Designing a minibinder against CutA

The target is CutA, a bacterial divalent-cation tolerance protein. Its site combines helical surfaces, strands and loops, with acidic side chains set among exposed nonpolar ones.

Target sequence: MSKKTEYCVVMTTCPTQLEADTHARAIIEKGLGACVQTSQIQSHYQWEGKVQTENEILMRIKTTCAKYSDVEAYLVAEHSYEVPQIIQLPITAGLSEYLDWVKKETK

Starting design, a helical minibinder of 89 residues: QQQQQQQLQALANRNYSEEQLREEIRQYRIVIRRLLRILRAEIRAYLNSRSEEDREESARKIVRIIRKIARSIDLRLLLIQMLRAVQQQ

Modelled complex:
Amino acid sequence: MSKKTEYCVVMTTCPTQLEADTHARAIIEKGLGACVQTSQIQSHYQWEGKVQTENEILMRIKTTCAKYSDVEAYLVAEHSYEVPQIIQLPITAGLSEYLDWVKKETK
Amino acid sequence: QQQQQQQLQALANRNYSEEQLREEIRQYRIVIRRLLRILRAEIRAYLNSRSEEDREESARKIVRIIRKIARSIDLRLLLIQMLRAVQQQ
């Protein structure tokens, strides 16, 4: 990425919907994100030399790049995994009224 | 905290099937088992550290992992309570 963007989606996965809902509520209440969307997914990955297939909950956190490190810090502390997936995807374009709302809701 | 847990339980009863609750209880068993293996490895790293900086980093990780184990146990117990509530219907 050669050009800095102001908005992003932070993605993580949780083992349960209960945990994902807990994190989603906390992230919104703390002003770390404007919207959190969840999806039921199936993940395939290596663990201790074996390919695992597990059901997980994908979280998509709509926020600002300024808040990324705070979102990461929250997830590192509160996520049940010791090394959870936490990645940032830049939003290179979006409906301006929607992005204005995202900025307004992320304090 | 007890009030927050009751609110989450009520929402889960409305939104969760028995099959989903059983799957999520199983997920936390896996999470806890994996955290215990990571904890054992980090304790070994702590005891074998050759520098104070490495030892302090391992200590911080150990505390975090223990907290995550405790939280995962609590969430699994909540899911078991939710499953029992659904089965009473």

All structures and outcomes here are computed predictions, with no experimental confirmation.

Residues belong to the binder unless labelled as the target's. At the start, the binder's helix 2 runs from target Pro15, Thr16 and Gln17 to target Tyr45, Trp47 and Glu48. Helix 3 meets target Leu18 and the target stretch from Val76 to Glu82. Each mutant is built on, and compared with, the best design so far, and its mutations carry forward only if it ranks higher.

1. Tyr16Met + Ile38Gln + Leu78His is predicted to be neutral, so the starting design stays. Position 16 lets go of target Gln17, and position 78 of target Leu18. Gln38 still lies against target Trp47 but leaves target Glu82. Meanwhile Gln3 gains hydrogen bonds to target His23 and Tyr74, which may offset the lost packing.

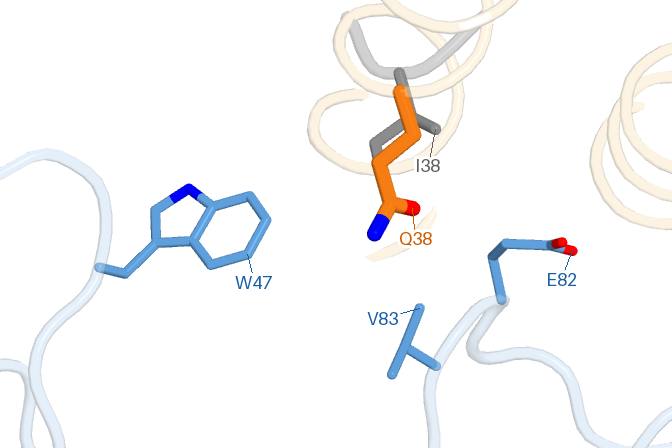
Ile38Gln beside target Trp47, Glu82 and Val83, with the old side chain gray, the new one orange and target residues blue. These views use one predicted model apiece and draw its polar contacts as dashes; a bond that most other predictions lack is treated as absent in the text.

2. Tyr16Gln + Val31Thr + Arg34Ile ranks lower. Gln16 loses touch with target Gln17, and the more polar Thr31 no longer rests on target Pro15. Ile34 stays against target Trp47, but its side chain cannot make arginine's hydrogen bond to target Tyr45. Any of these losses could contribute.

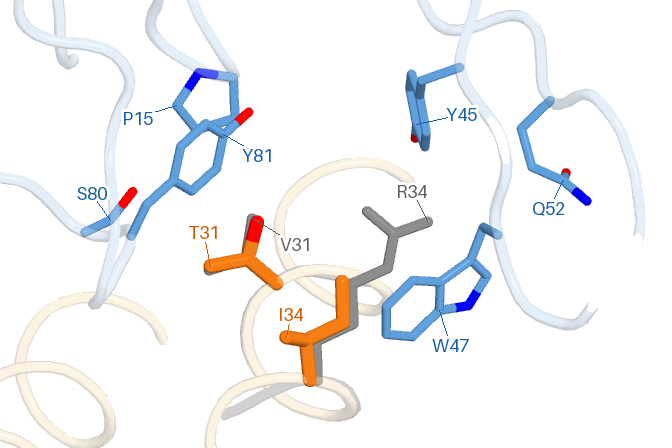
Val31Thr and Arg34Ile with target Pro15, Tyr45, Trp47, Ser80 and Tyr81.

3. Ala10Val + Arg71Ile + Leu75Tyr comes out ahead in the prediction and becomes the best design so far. Where Leu75 touched only target Leu18, the larger tyrosine also covers target Glu19 and Thr22. Ile71 gives up a salt bridge to target Glu78, but packs against that residue and target Ser80. Val10 has no consistent contact. Broader packing by helix 3 is a plausible cause, though the three mutations cannot be separated here.

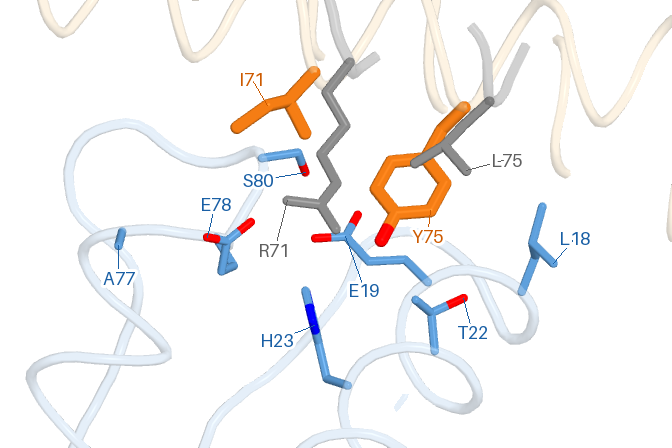
Arg71Ile and Leu75Tyr with target Leu18, Glu19, Thr22, Glu78 and Ser80.

4. Glu24Asp + Ser72Val + Leu79Glu is predicted to be deleterious. Glu24 hydrogen-bonds to the backbone of target Gln17 and Leu18, at the start of a helix, where free NH groups typically welcome a carboxylate. Aspartate loses these bonds, probably because it is one carbon shorter. Val72 settles against target Ser80, while Glu79 keeps the contact with target Leu18 but brings a charge to a nonpolar neighbor.

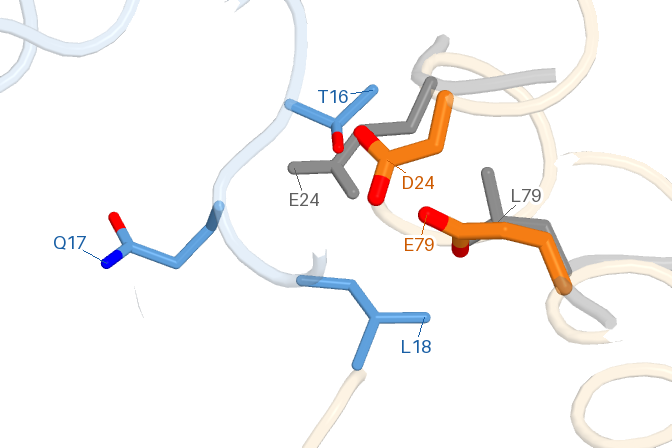
Glu24Asp and Leu79Glu near target Thr16, Gln17 and Leu18.

5. Arg14Asp + Arg34Ile + Leu79Asn ranks far lower. Ile34 again forfeits the hydrogen bond to target Tyr45. Position 14 loses a marginal contact with target Asp21 and now shares its charge. The polar Asn79 remains on target Leu18, but Tyr75 slips off it. Several losses may be adding up.

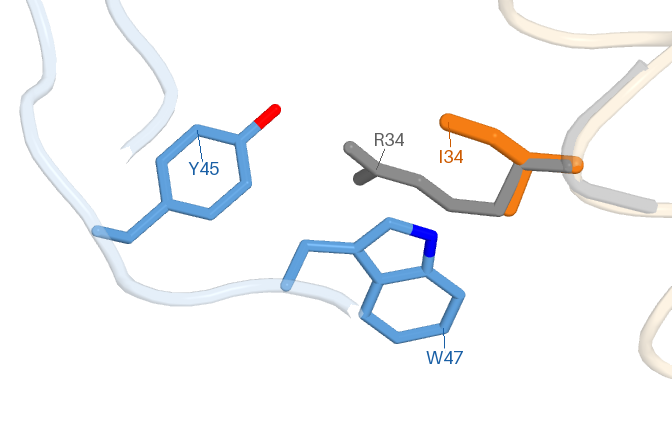
Arg34Ile next to target Tyr45 and Trp47.

6. Gln6Arg + Asn13Asp + Ile66Thr is predicted to be beneficial, and all three mutations carry forward. None of these positions had a stable contact before. Now Arg6 lies against target Arg25 and Ala26 and forms a salt bridge with target Glu29, despite the nearby positive charge of target Lys30. Asp13 pairs with target Arg25, Gln3 and Gln7 reach target Thr22, and Gln3 hydrogen-bonds to target Tyr74. Complementary charges seem to draw helix 1 onto the target helix, although an indirect effect of Thr66, which stays out of contact, cannot be excluded.

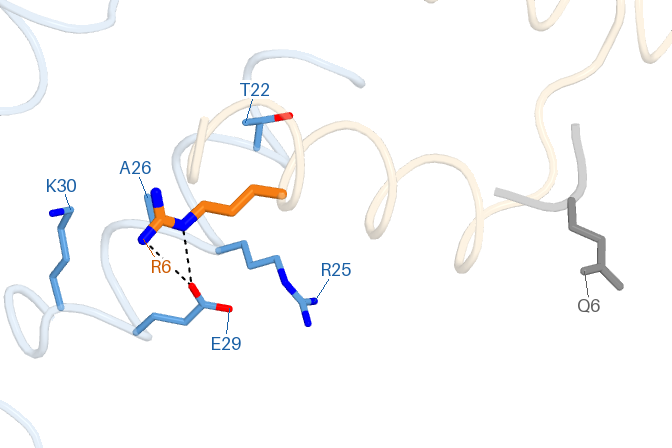
Gln6Arg with target Arg25, Ala26, Glu29 and Lys30, the old binder superposed on the new pose.

7. Leu11Phe + Tyr16Glu + Ile71Arg comes out behind. Positions 11 and 16 both lose their hold on target Leu18, and the contacts of Gln3 and Arg6 thin out. Arg71 recovers its salt bridge to target Glu78 and bonds to the backbone of target Ala77 and Glu78, but that apparently does not make up for the losses.

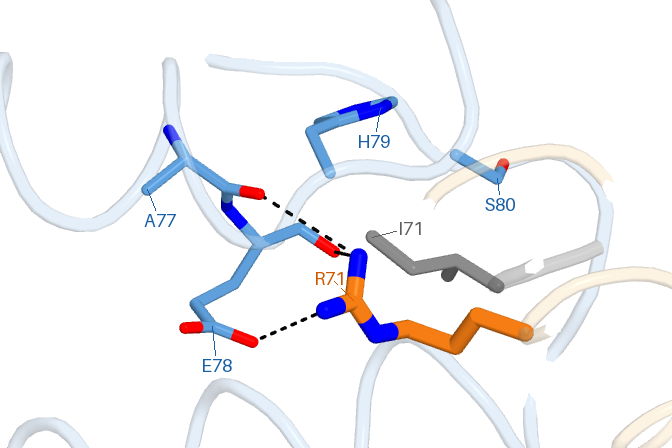
Ile71Arg beside target Ala77, Glu78, His79 and Ser80.

8. Tyr75Asp, on its own, ranks lower. The ring had spanned target Leu18, Glu19 and Thr22, and aspartate holds none of them. Tyr28 also loses its hydrogen bond to target Glu19. A short acid presumably cannot fill this space and may be repelled by that glutamate.

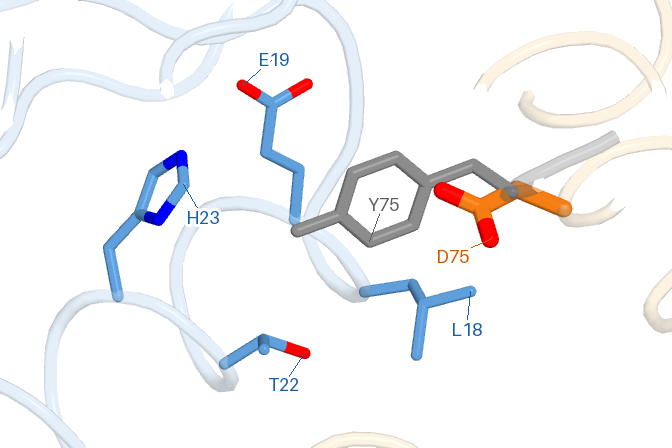
Tyr75Asp with target Leu18, Glu19, Thr22 and His23.

9. Gln27Met + Leu35Met + Ile71Pro is predicted to be strongly deleterious. The binder can no longer be placed reliably, so there are no new contacts to read. Previously Gln27 only grazed the target, Leu35 touched target Glu82, and Ile71 sat on target Glu78 and Ser80. Proline inside helix 3 is a natural suspect, since it lacks the backbone NH that helical hydrogen bonding needs.

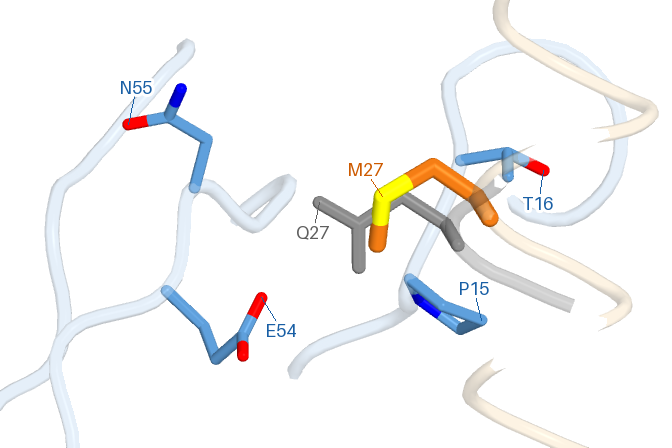
Gln27Met near target Pro15, Thr16, Glu54 and Asn55.

10. Arg34Glu + Arg64Met + Lys68Leu falls far behind, and its binding mode is uncertain. The mutations remove the side chains that bonded to target Tyr45 and Gln52 (Arg34), paired with target Glu82 (Arg64), and donated hydrogen bonds to the backbone of target Val76, Ala77 and His79 (Lys68). Lysine suits the exposed carbonyls at a helix end, which leucine cannot satisfy. Stripping positive charge from a surface facing acidic residues probably hurts as well.

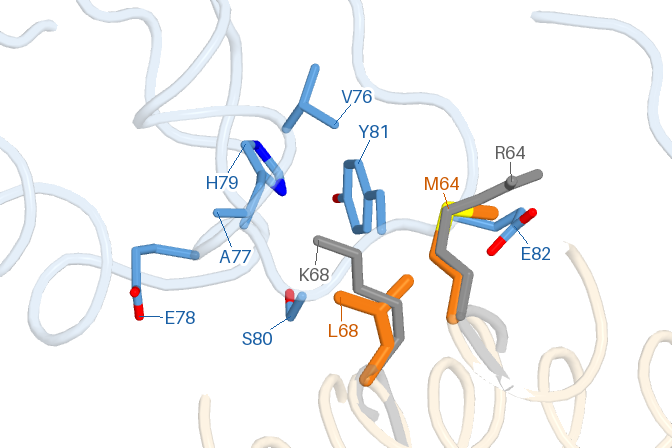
Lys68Leu and Arg64Met with target Val76 through Glu82, the mutant superposed on the earlier design's pose.

11. Glu24Lys alone ranks far lower, leaving no dependable model of the complex. Glutamate had packed against target Thr16 and Gln17 while accepting backbone hydrogen bonds from target Gln17 and Leu18. Lysine reverses the charge and cannot accept those bonds. Together with the aspartate mutant, this suggests that the position needs both negative charge and reach.

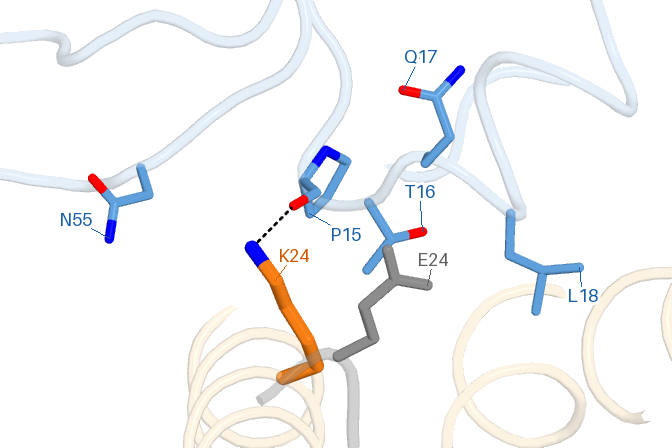
Glu24Lys with target Pro15, Thr16, Gln17 and Leu18.

12. Asp13Glu + Gln20Thr + Lys68Ile comes out far behind in the prediction. Its placement is too uncertain to show whether Glu13 keeps the salt bridge to target Arg25. Gln20 had only brushed target Gln17, so the loss of Lys68's backbone hydrogen bonds looks the likeliest cause. That agrees with mutant 10, though neither isolates the lysine.

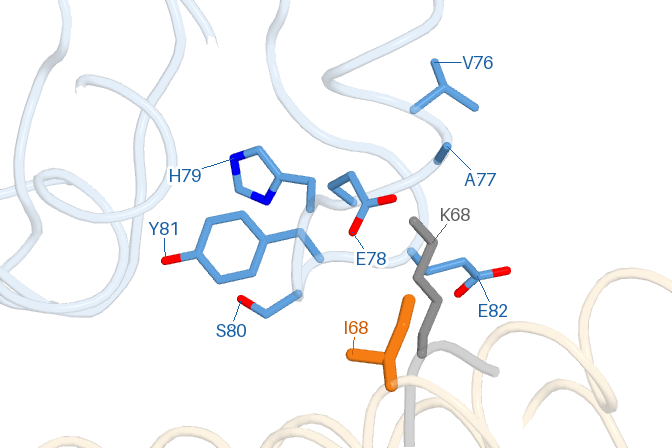
Lys68Ile beside target Val76 through Glu82.

13. Tyr16Phe ranks higher and joins the best design so far. Tyrosine had packed against target Leu18 and hydrogen-bonded to its backbone. Phenylalanine gives up the bond and lies against both target Gln17 and Leu18. The ring seems to be the useful part, and it may seat better without the hydroxyl.

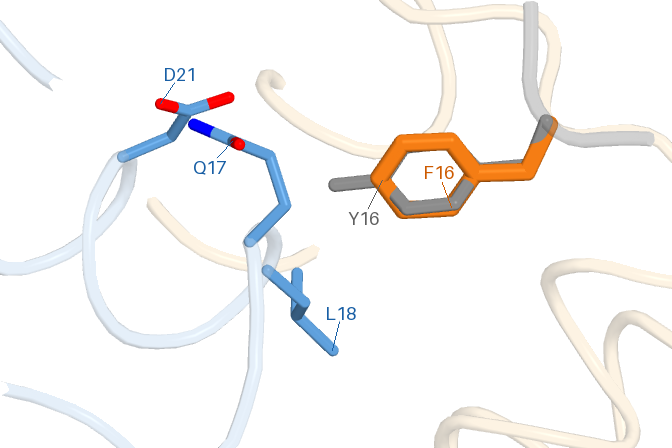
Tyr16Phe with target Gln17, Leu18 and Asp21.

14. Asp13Asn is predicted to be deleterious. The salt bridge to target Arg25 dwindles to a glancing contact, and Phe16 leaves target Gln17. Because asparagine is nearly the same size as aspartate, the missing charge is the probable reason.

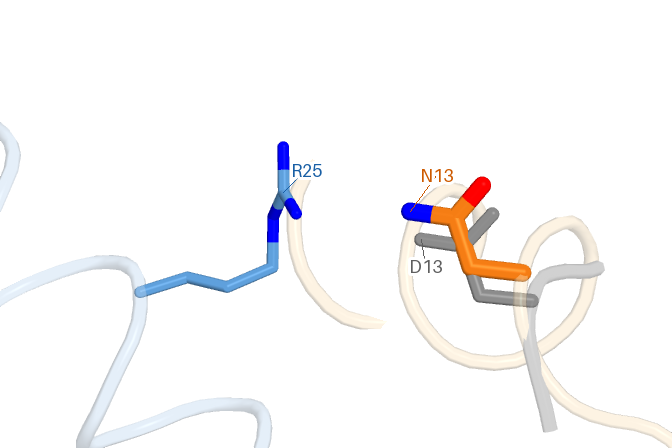
Asp13Asn next to target Arg25.

15. Arg6Asp + Gln7Pro + Leu79Tyr ranks far lower, with no trustworthy docked arrangement. Asp6 puts an acid where arginine paired with target Glu29. Pro7 replaces a contact with target Thr22 and may distort helix 1, while Tyr79 adds bulk where leucine met target Leu18. Any of the three could be responsible.

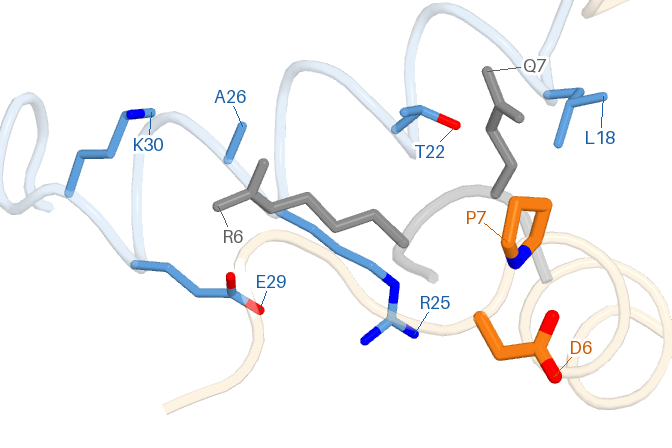
Arg6Asp and Gln7Pro with target Thr22, Arg25, Ala26 and Glu29, the mutant superposed on the earlier design's pose.

16. Gln3Ser comes out behind. Glutamine rested on target Thr22 and hydrogen-bonded to target Tyr74, whereas serine only skims target Thr22 and Glu78. Serine can form hydrogen bonds too, but appears too short to do so here.

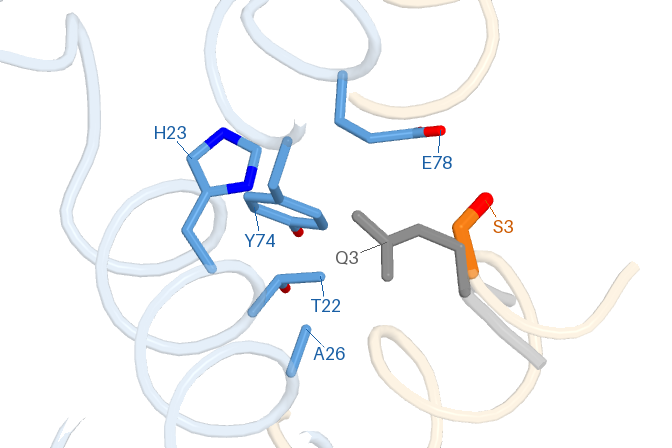
Gln3Ser with target Thr22, His23, Tyr74 and Glu78.

17. Gln7Asn is predicted to be strongly deleterious. The shorter amide exchanges packing on target Thr22 for a hydrogen bond to it, and Arg6 stops packing against target Arg25. These modest changes do not explain so large a drop.

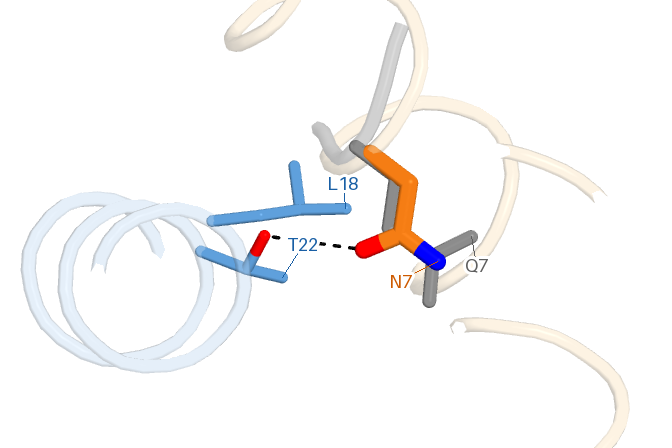
Gln7Asn near target Leu18 and Thr22.

18. Gln7Leu ranks lower. Its contact moves from target Thr22 to target Leu18, and Gln3 picks up target Glu78. Both asparagine and leucine lose glutamine's packing on target Thr22, which suggests that its longer reach matters.

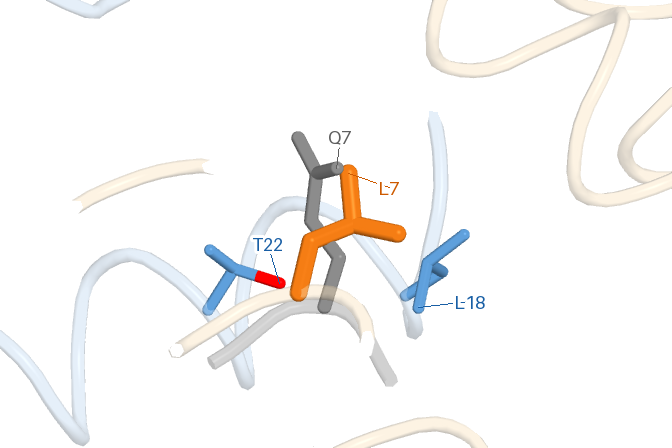
Gln7Leu near target Leu18 and Thr22.

19. Val10Leu comes out behind in the prediction. Valine touched target Leu18 and Asp21, while leucine touches target Asp21, Thr22 and Arg25. At the same time, Gln3 loses target Thr22 and Tyr74, and Arg6 loses target Arg25. The extra bulk may displace helix 1 at its neighbors' expense.

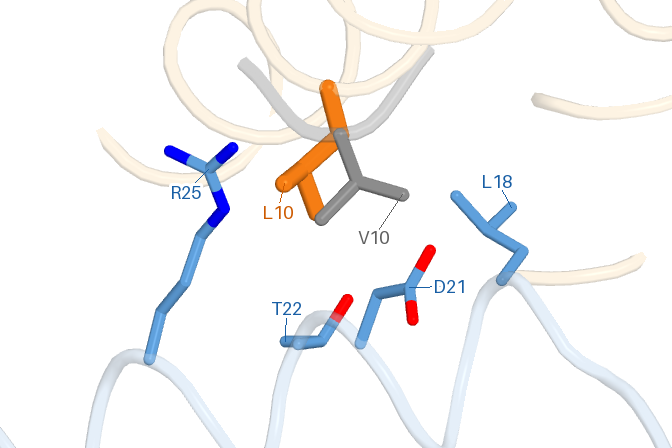
Val10Leu with target Leu18, Asp21, Thr22 and Arg25.

The best design overall is mutant 13, which carries Gln6Arg + Ala10Val + Asn13Asp + Tyr16Phe + Ile66Thr + Arg71Ile + Leu75Tyr. It ranks far higher than the start, and its interface is predicted with confidence.

Final sequence: QQQQQRQLQVLADRNFSEEQLREEIRQYRIVIRRLLRILRAEIRAYLNSRSEEDREESARKIVRITRKIAISIDYRLLLIQMLRAVQQQ

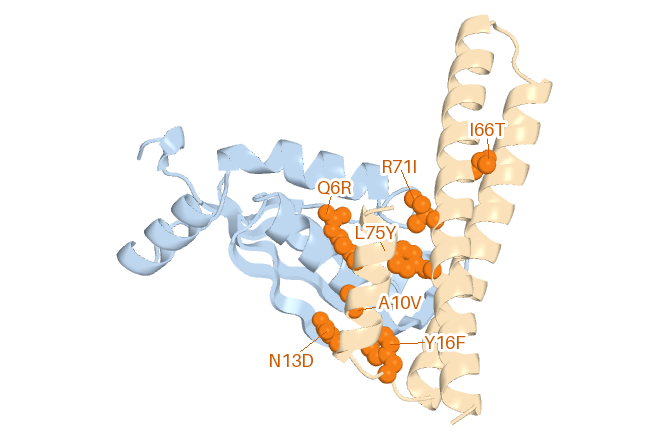
The whole final complex, with the target pale blue, the binder pale orange and side chains that differ from the start as orange spheres.

So what does CutA want from a binder? The predictions favor charged side chains that meet exposed backbone at the target's helix ends: glutamate at 24 for target Gln17 and Leu18 and, on less direct evidence, lysine at 68 for target Val76, Ala77 and His79. Arg34 on target Tyr45 and Trp47 also looks worth keeping. Arg37, Arg64 and Arg67 pair with target Glu48, Glu82 and Glu78 respectively, though none is tested alone.

Around target Leu18, the predictions favor nonpolar and aromatic cover, with phenylalanine at 16, tyrosine at 75 and a compact valine at 10, alongside Leu11 and Leu79. Along helix 1, they favor Arg6 and Asp13 opposite target Glu29 and Arg25, with glutamines at 3 and 7 long enough to pack on target Thr22.

They disfavor reversing or removing the charges at 13 and 24, shortening those glutamines, enlarging position 10 to leucine and replacing the aromatic rings with acids. Prolines within the helices are probably best avoided too.